# Designing a minibinder for coenzyme PQQ synthesis protein D

This site on bacterial coenzyme PQQ synthesis protein D poses a mixed chemical problem. An exposed strand edge offers backbone hydrogen bonds, while the neighbouring sheet and helices carry hydrophobic patches bordered by charged residues. A binder has to cover the nonpolar surface without leaving buried polar groups unpaired.

Target sequence: MNPTAVYAKHPDYVQRDVAGECILVPVRRSLKDANSIYVLNETGAALWQRFNGTCTVRDICTAFLEDYDVAPDRLNQDVDILLADLLSIQAIQEVAVAHGPTG

Starting binder, 79 residues: PSSDIRENFEELLELAEKAPFVLLKIGLDEKKYKELEKKAKKEPLSEAEEKARLILGEAFKIYYEYYEKYEKKEEKENQ

The predicted pose of the binder on its target:
Amino acid sequence: MNPTAVYAKHPDYVQRDVAGECILVPVRRSLKDANSIYVLNETGAALWQRFNGTCTVRDICTAFLEDYDVAPDRLNQDVDILLADLLSIQAIQEVAVAHGPTG
Amino acid sequence: PSSDIRENFEELLELAEKAPFVLLKIGLDEKKYKELEKKAKKEPLSEAEEKARLILGEAFKIYYEYYEKYEKKEEKENQ
């Protein structure tokens, strides 16, 4: 993934915390797999919260490393996997920028 | 089939203990949800079944809230 990319949550996904899990509910028919919901575990939900339309992937990984004792290379791989999954269900979308601001 | 809600929640429970980030797709099936509710009245649910019951209940509530939001405009009760 591009470490300078910025992602925002898709506004038509509703988030709720249920039974110790974070669920994402696509509420519009135009979203892929409208007859499905998605469940994030606690750490996935923590990462999900950082897709706020202003932070780069690099910023998110840096902040996550401050909170968790994990090797940076392992974190990068795990973040790439979750990003790909969230993109495939349209739960996040890349913020369009002409020159990808850093910061 | 890959849409079996019980198997998906069993996978979720196992993965949540071992994987750093988990995103699991759960098919919405109101008939299966009602079967879980009916089963709960007769016998204890497994941990996976209990999570499925709670999560499906909230998901259907969210969908009903969207319908209620639009339909309440037409059912306004006034003196």

All structures and binding effects here come from computed complexes, not from measurement. Each trial makes one change to the parent sequence, meaning the best design up to that point.

## The paired strand and its flanks

Trial 1 makes the change I26M in the binder's strand, where Ile26 pairs its backbone with target Ile37 and rests against target Ile37 and Val39. Carrying I26M, the binder forms a predicted interaction that matches that of the parent sequence. Met26 keeps the same contacts, suggesting that a flexible hydrophobic chain serves as well as a branched one. The change is not kept.

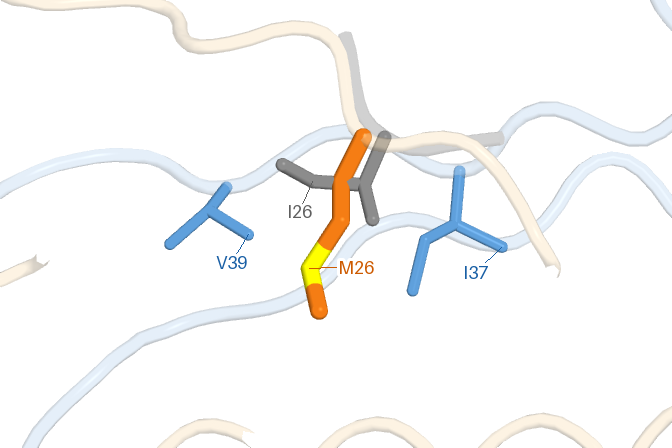
I26M beside target Ile37 and Val39, with the old side chain in gray, the new one in orange and target residues in blue. Dashes in these pictures mark polar contacts in a single prediction; only those that persist from model to model count as bonds in the text.

Trial 2, F21W, alters the loop before the strand. Binder Phe21 sits in a pocket between the target's helices, formed by Thr43, Gly44, Leu47, Phe64, Leu75, Asp78, Val79 and Leu82. Scored against the target, this variant shows essentially no change in predicted affinity. Trp21 touches target Thr43, Leu47, Asp78 and Leu82 and hydrogen-bonds to the Asp78 backbone, which may offset its less complete packing. Phe21 stays.

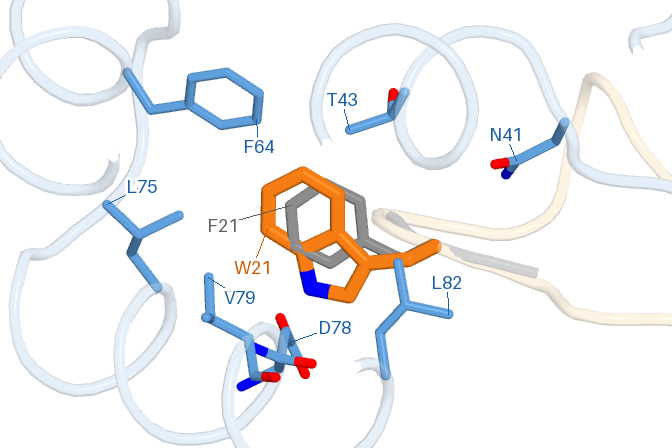
F21W with target Asn41, Thr43, Phe64, Leu75, Asp78, Val79 and Leu82.

Trial 3 is L23K, at a strand position where binder Leu23 lies against target Leu40, Asp85 and Leu86. If the binder undergoes this change, the complex is expected to form less readily. Lys23 leaves that patch, making a salt bridge with target Glu21, a backbone pairing with Val39 and contacts with Val39 and Asn41. The new polar bonds apparently do not repay the lost hydrophobic cover, and Leu23 is retained.

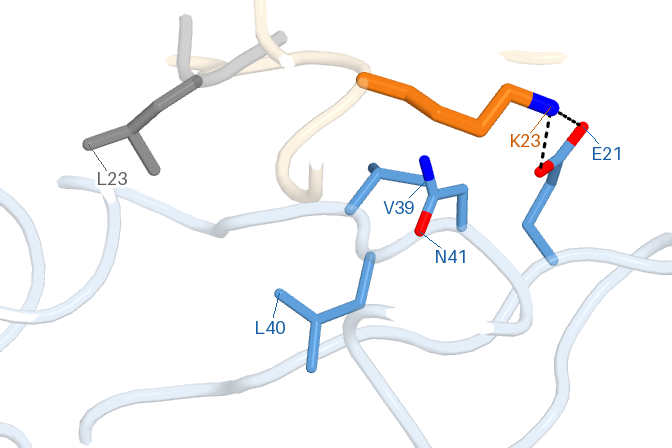
L23K with target Glu21, Val39, Leu40 and Asn41, the old binder laid onto the new pose.

Trial 4, I55V, shortens a side chain in the binder's third helix that meets target Val18, Glu21 and Ile23. Modelled binding after I55V remains comparable. Val55 no longer reaches target Glu21 but keeps both hydrophobic partners, which seems to be enough. The parent sequence stands.

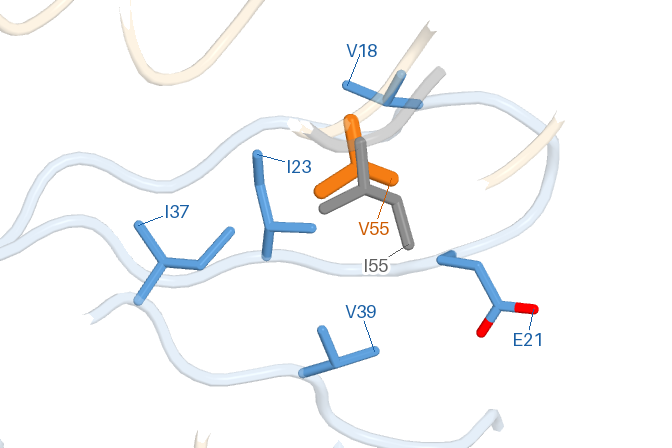
I55V with target Val18, Glu21, Ile23, Ile37 and Val39.

Trial 5 introduces V22Y just before the strand, where binder Val22 touches target Asn41 and bonds to it through the backbone. If V22Y is tested, it is predicted to come out level with the parent sequence. Tyr22 gives up those backbone bonds but hydrogen-bonds to target Glu21 and lies against Leu40 and Asn41, plausibly an even trade. It is not adopted.

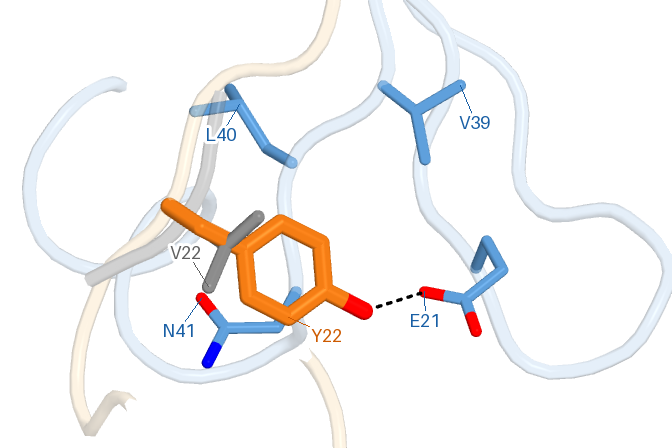
V22Y with target Glu21, Val39, Leu40 and Asn41.

## The N-terminal loop and the strand edge

Trial 6 makes D4F in the binder's N-terminal loop, where Asp4 has no lasting contact with the target. With D4F in place, predicted binding rises. Phe4 settles against target Asp78, Ile81 and Leu82, and its backbone hydrogen-bonds to target Asp85, which binder Ser3 and Ile5 now also engage. The likely benefit is that a ring covers hydrophobic helix surface while a negative charge is removed from an acidic neighbourhood. D4F enters the parent sequence.

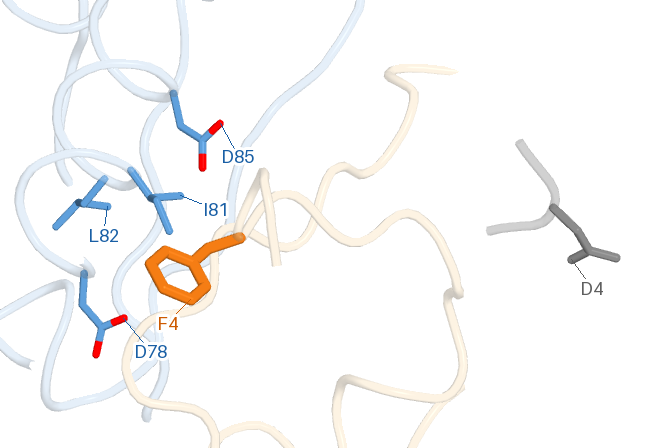
D4F with target Asp78, Ile81, Leu82 and Asp85, the old binder laid onto the new pose.

Trial 7 is L24F, at a binder strand residue whose backbone pairs with target Val39. Carrying L24F, the binder forms a weaker computed interaction than the parent sequence does. The pairing survives, although binder Leu15 loses touch with target Val39. A rigid ring may disturb nearby packing, but the direct contacts do not explain the loss. Leu24 stays.

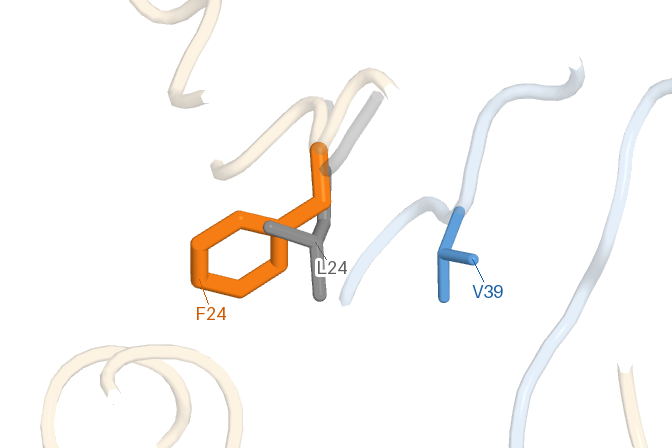
L24F beside target Val39.

Trial 8 repeats V22Y, now alongside Phe4, with binder Val22 still holding target Asn41. The variant again shows no real change in predicted affinity. This time Tyr22 preserves both the backbone bonds and the packing with target Asn41, so the larger side chain appears to add little. Val22 remains.

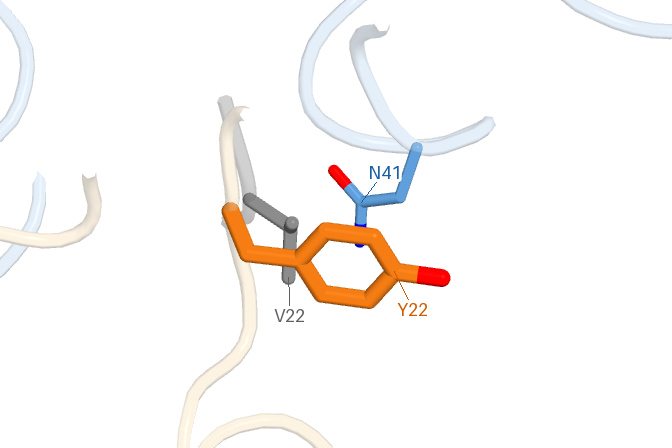
V22Y beside target Asn41.

## The third helix on the target's sheet

Trial 9, A59I, enlarges binder Ala59, which lies against target Val25 and Ile37. If the binder undergoes A59I, its complex is predicted to form far less readily. Ile59 touches target Ile23 and Ile37, while the distant binder Phe4 loses its packing on the target helix. A branched side chain in this tight spot probably shifts the binder as a whole. Ala59 is kept.

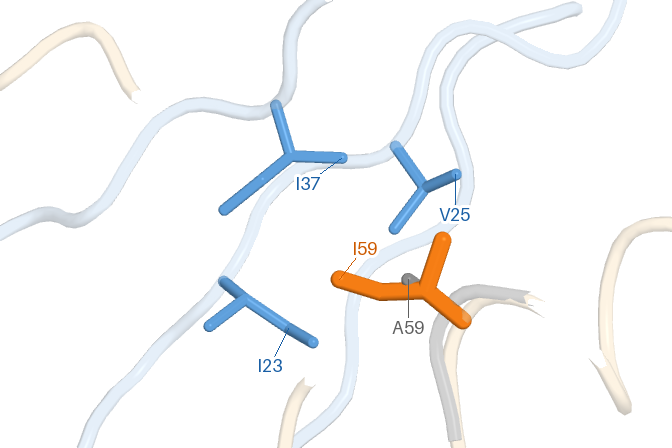
A59I with target Ile23, Val25 and Ile37.

Trial 10, Y66F, removes the hydroxyl from binder Tyr66, which covers target Val14 and Val27. Computed binding afterwards remains comparable. Phe66 covers the same valines, implying that the ring does the work here. The change is not carried forward.

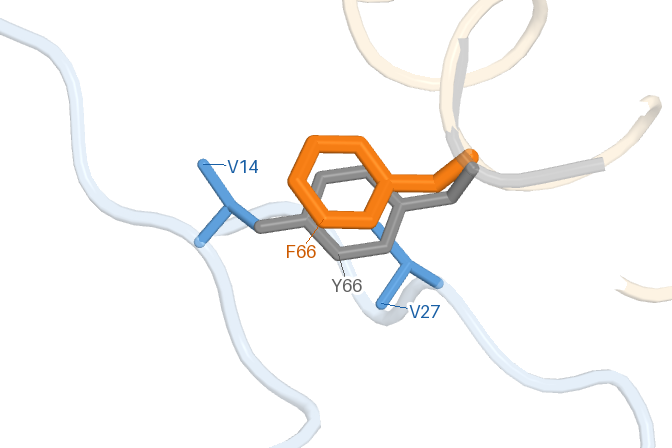
Y66F with target Val14 and Val27.

## The first helix and the N-terminus

Trial 11 places L12Y in the binder's first helix, where Leu12 touches target Val39. If L12Y is tested, it is expected to come out far ahead of the parent sequence. Tyr12 rests on target Val39 and Asn41 and hydrogen-bonds to target Glu21 and the backbone of Leu40 and Asn41. The backbones of binder Ala16 and Pro20 also gain bonds to target Asn41. Tyrosine seems suited to this mixed surface because it preserves hydrophobic contact while delivering a hydroxyl to the polar groups beside it. L12Y joins D4F in the parent sequence.

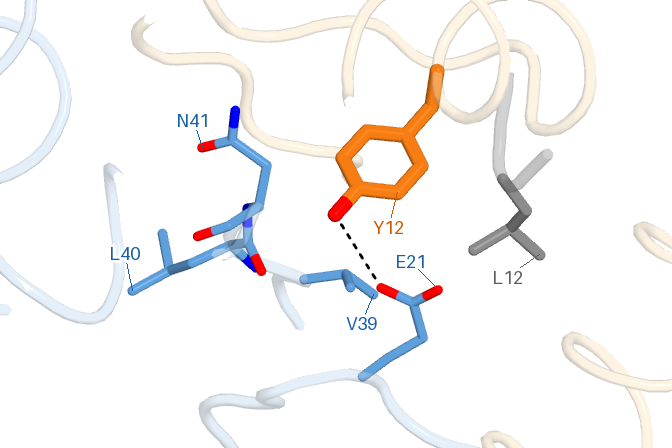
L12Y with target Glu21, Val39, Leu40 and Asn41, the old binder laid onto the new pose.

Trial 12 is P1V, at the binder's first residue, which only grazes target Ile81. With P1V in place, predicted binding falls sharply. Val1 makes equally little contact, while binder Ser3 loses its bond to target Asp85 and binder Phe4 slips from target Asp78 and Ile81. Proline may help set the loop's shape, though the contacts leave the size of the drop unexplained. Pro1 stays.

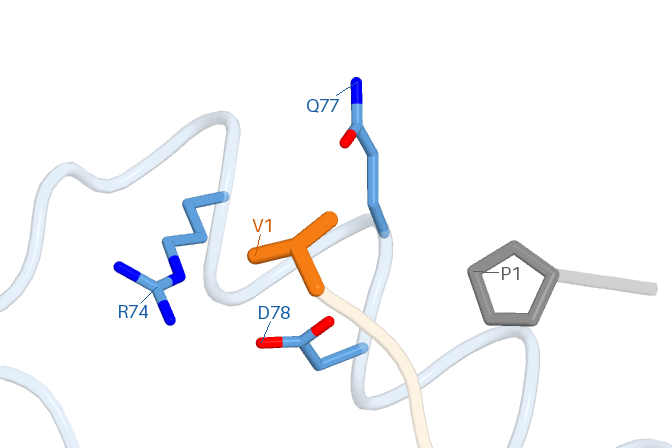
P1V with target Arg74, Gln77 and Asp78, the old binder laid onto the new pose.

Trial 13, Y12H, replaces the binder tyrosine that links target Glu21 with Val39, Leu40 and Asn41. Carrying Y12H, the binder forms a far weaker modelled interaction than the parent sequence. His12 still bonds to target Glu21 and touches Asn41, but loses the Val39 contact and the bonds to the target backbone. Its shorter, more polar ring probably cannot do all these jobs at once, and the change is dropped.

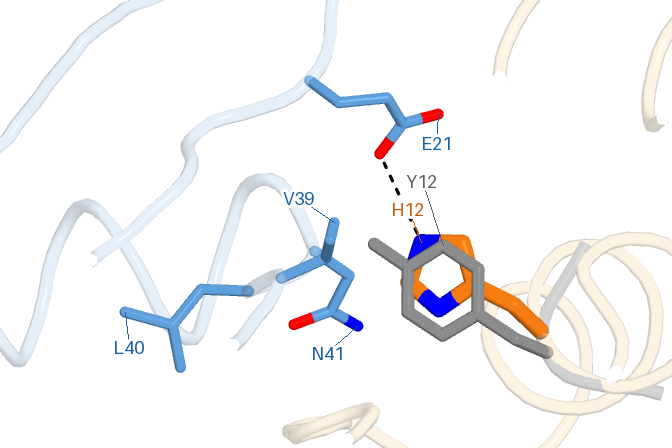
Y12H with target Glu21, Val39, Leu40 and Asn41.

## The middle of the strand and the interface rim

Trial 14 makes L24K, where binder Leu24 now both pairs with and leans on target Val39. Scored against the target, the variant has about the same predicted affinity. Lys24 loses the packing but keeps the pairing. Read with L24F, this suggests a position that works through its backbone and accepts a flexible chain more easily than a ring. The binder Ser3 and Phe4 contacts lost with P1V also disappear here, so their loss alone need not be costly. Leu24 is retained.

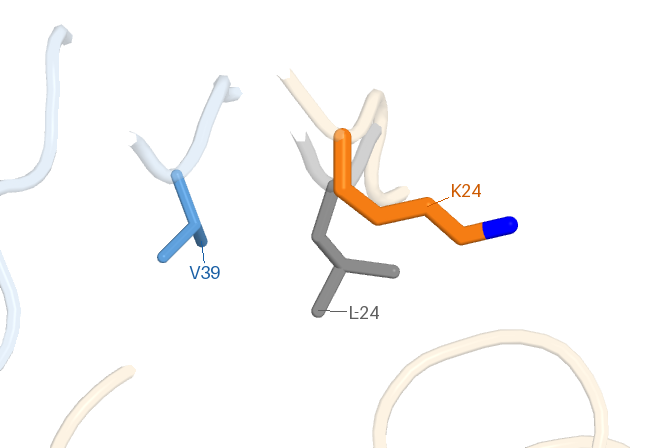
L24K beside target Val39.

Trial 15, E74I, lies late in the third helix, where binder Glu74 forms a salt bridge with target Arg28. If the binder undergoes E74I, the complex is expected to form as readily as before. Ile74 finds no stable partner on the target. The bridge probably contributes little, as is common for charge pairs exposed to water. The parent sequence is unchanged.

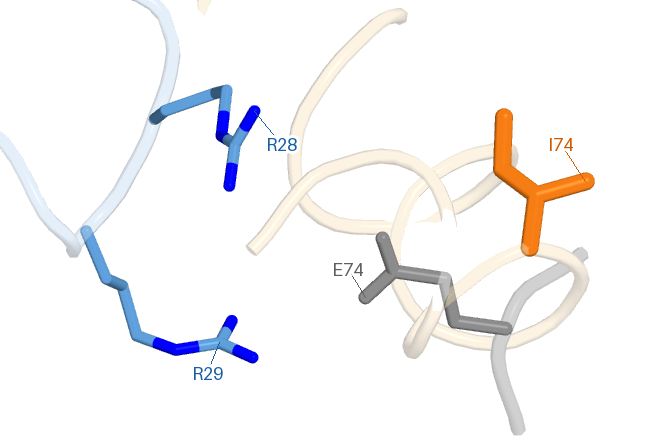
E74I with target Arg28 and Arg29.

## The helical pocket and the two ends of the strand

Trial 16, F21S, puts a small polar residue in place of binder Phe21, whose pocket partners include target Leu47, Phe64, Val79 and Leu82. Predicted binding after F21S deteriorates greatly. Ser21 merely brushes target Asn41, Gly44 and Leu82, and binder Phe4 also loses target Leu82. An unfilled hydrophobic pocket is the likely cause, and the change is rejected.

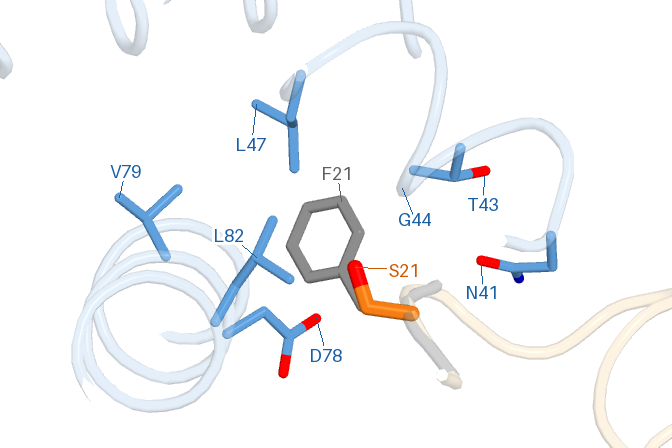
F21S with target Asn41, Thr43, Gly44, Leu47, Asp78, Val79 and Leu82.

Trial 17 replaces the same pocket-bound ring through F21T. If tested, this variant is predicted to come out behind the parent sequence. Thr21 makes a backbone hydrogen bond to target Thr43 but none of the ring's packing. That bond and the extra methyl group may soften the loss relative to serine, yet neither small residue appears to fill the space as phenylalanine or tryptophan does. Phe21 remains.

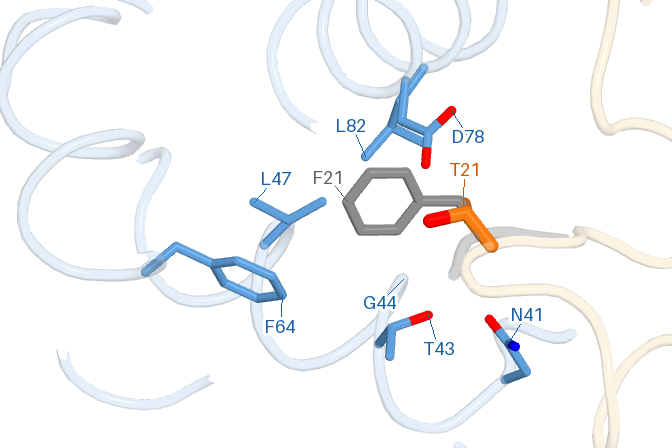
F21T with target Asn41, Thr43, Gly44, Leu47, Phe64, Asp78 and Leu82.

Trial 18 is L28Y, in the loop after the strand. Binder Leu28 pairs its backbone with target Asn35 and touches Asn35 and Ile37. With L28Y in place, computed binding falls. Tyr28 keeps these contacts, so they do not explain the result, but binder Ile26 stops packing against target Ile37, hinting that the ring crowds its neighbours. Leu28 is kept.

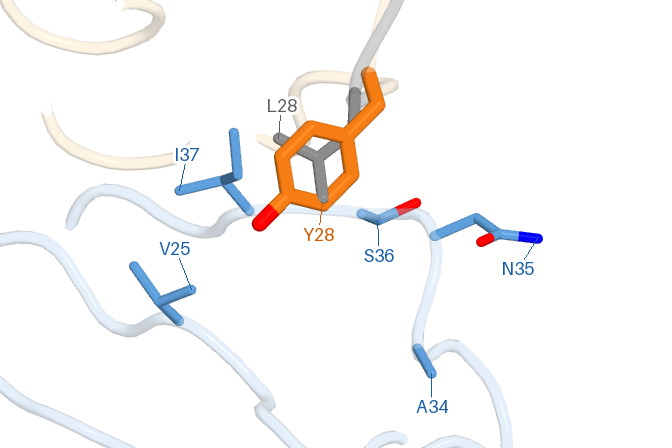
L28Y with target Val25, Ala34, Asn35, Ser36 and Ile37.

Trial 19, Y12S, keeps a hydroxyl but removes the ring of binder Tyr12, the partner of target Glu21, Val39, Leu40 and Asn41. Carrying Y12S, the binder forms a far weaker predicted interaction than the parent sequence. Ser12 makes no consistent contact with the target, suggesting that the hydroxyl needs the ring to carry it within reach. Tyr12 stays.

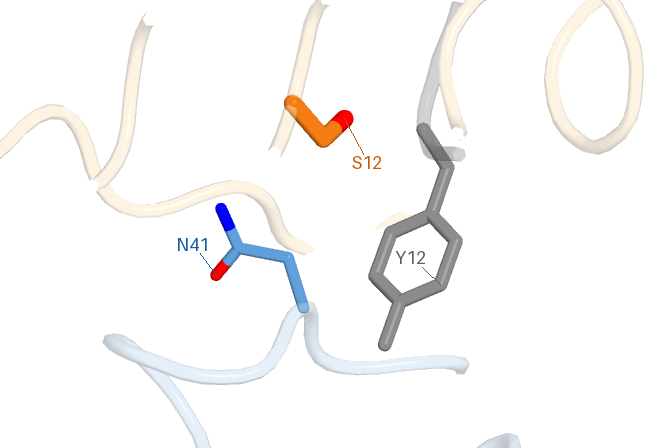
Y12S with target Asn41, the old binder laid onto the new pose.

## The whole interface

The best design carries D4F/L12Y and is predicted to bind far better than the starting binder.

Final sequence: PSSFIRENFEEYLELAEKAPFVLLKIGLDEKKYKELEKKAKKEPLSEAEEKARLILGEAFKIYYEYYEKYEKKEEKENQ

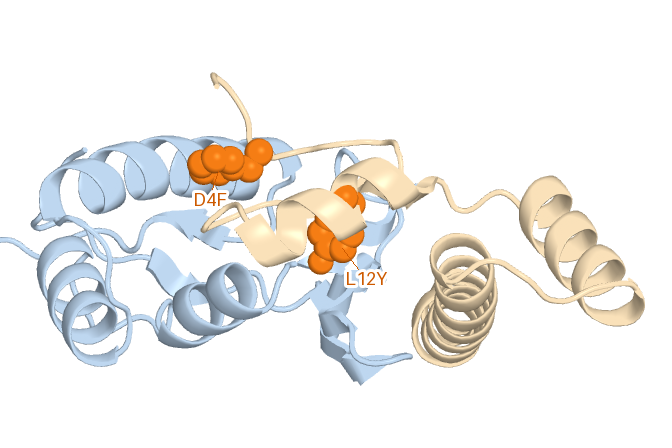
The final complex, with the target in pale blue, the binder in pale orange and the side chains changed by D4F/L12Y as orange spheres.

The predictions favor a binder whose positions 22, 24, 26 and 28 pair their backbone with target Asn41, Val39, Ile37 and Asn35, supported by aromatic side chains nearby. Binder position 21 needs a large ring, phenylalanine or tryptophan, for the pocket between the target's helices. Position 12 does best with tyrosine, which combines packing on target Val39 with hydrogen bonds to target Glu21 and the adjacent backbone. Position 4 prefers phenylalanine to aspartate beside target Ile81 and Leu82.

Elsewhere on the binder, the models favor leucine at 23 and 28, a small alanine at 59 and proline at 1. They tolerate conservative hydrophobic changes at 26, 55 and 66, as well as tyrosine at 22, lysine at 24 and loss of the salt bridge at 74. The changes to avoid, by these predictions, are small polar residues at 21, shorter side chains at 12, lysine at 23, aromatic rings at 24 or 28, valine at 1 and added bulk at 59.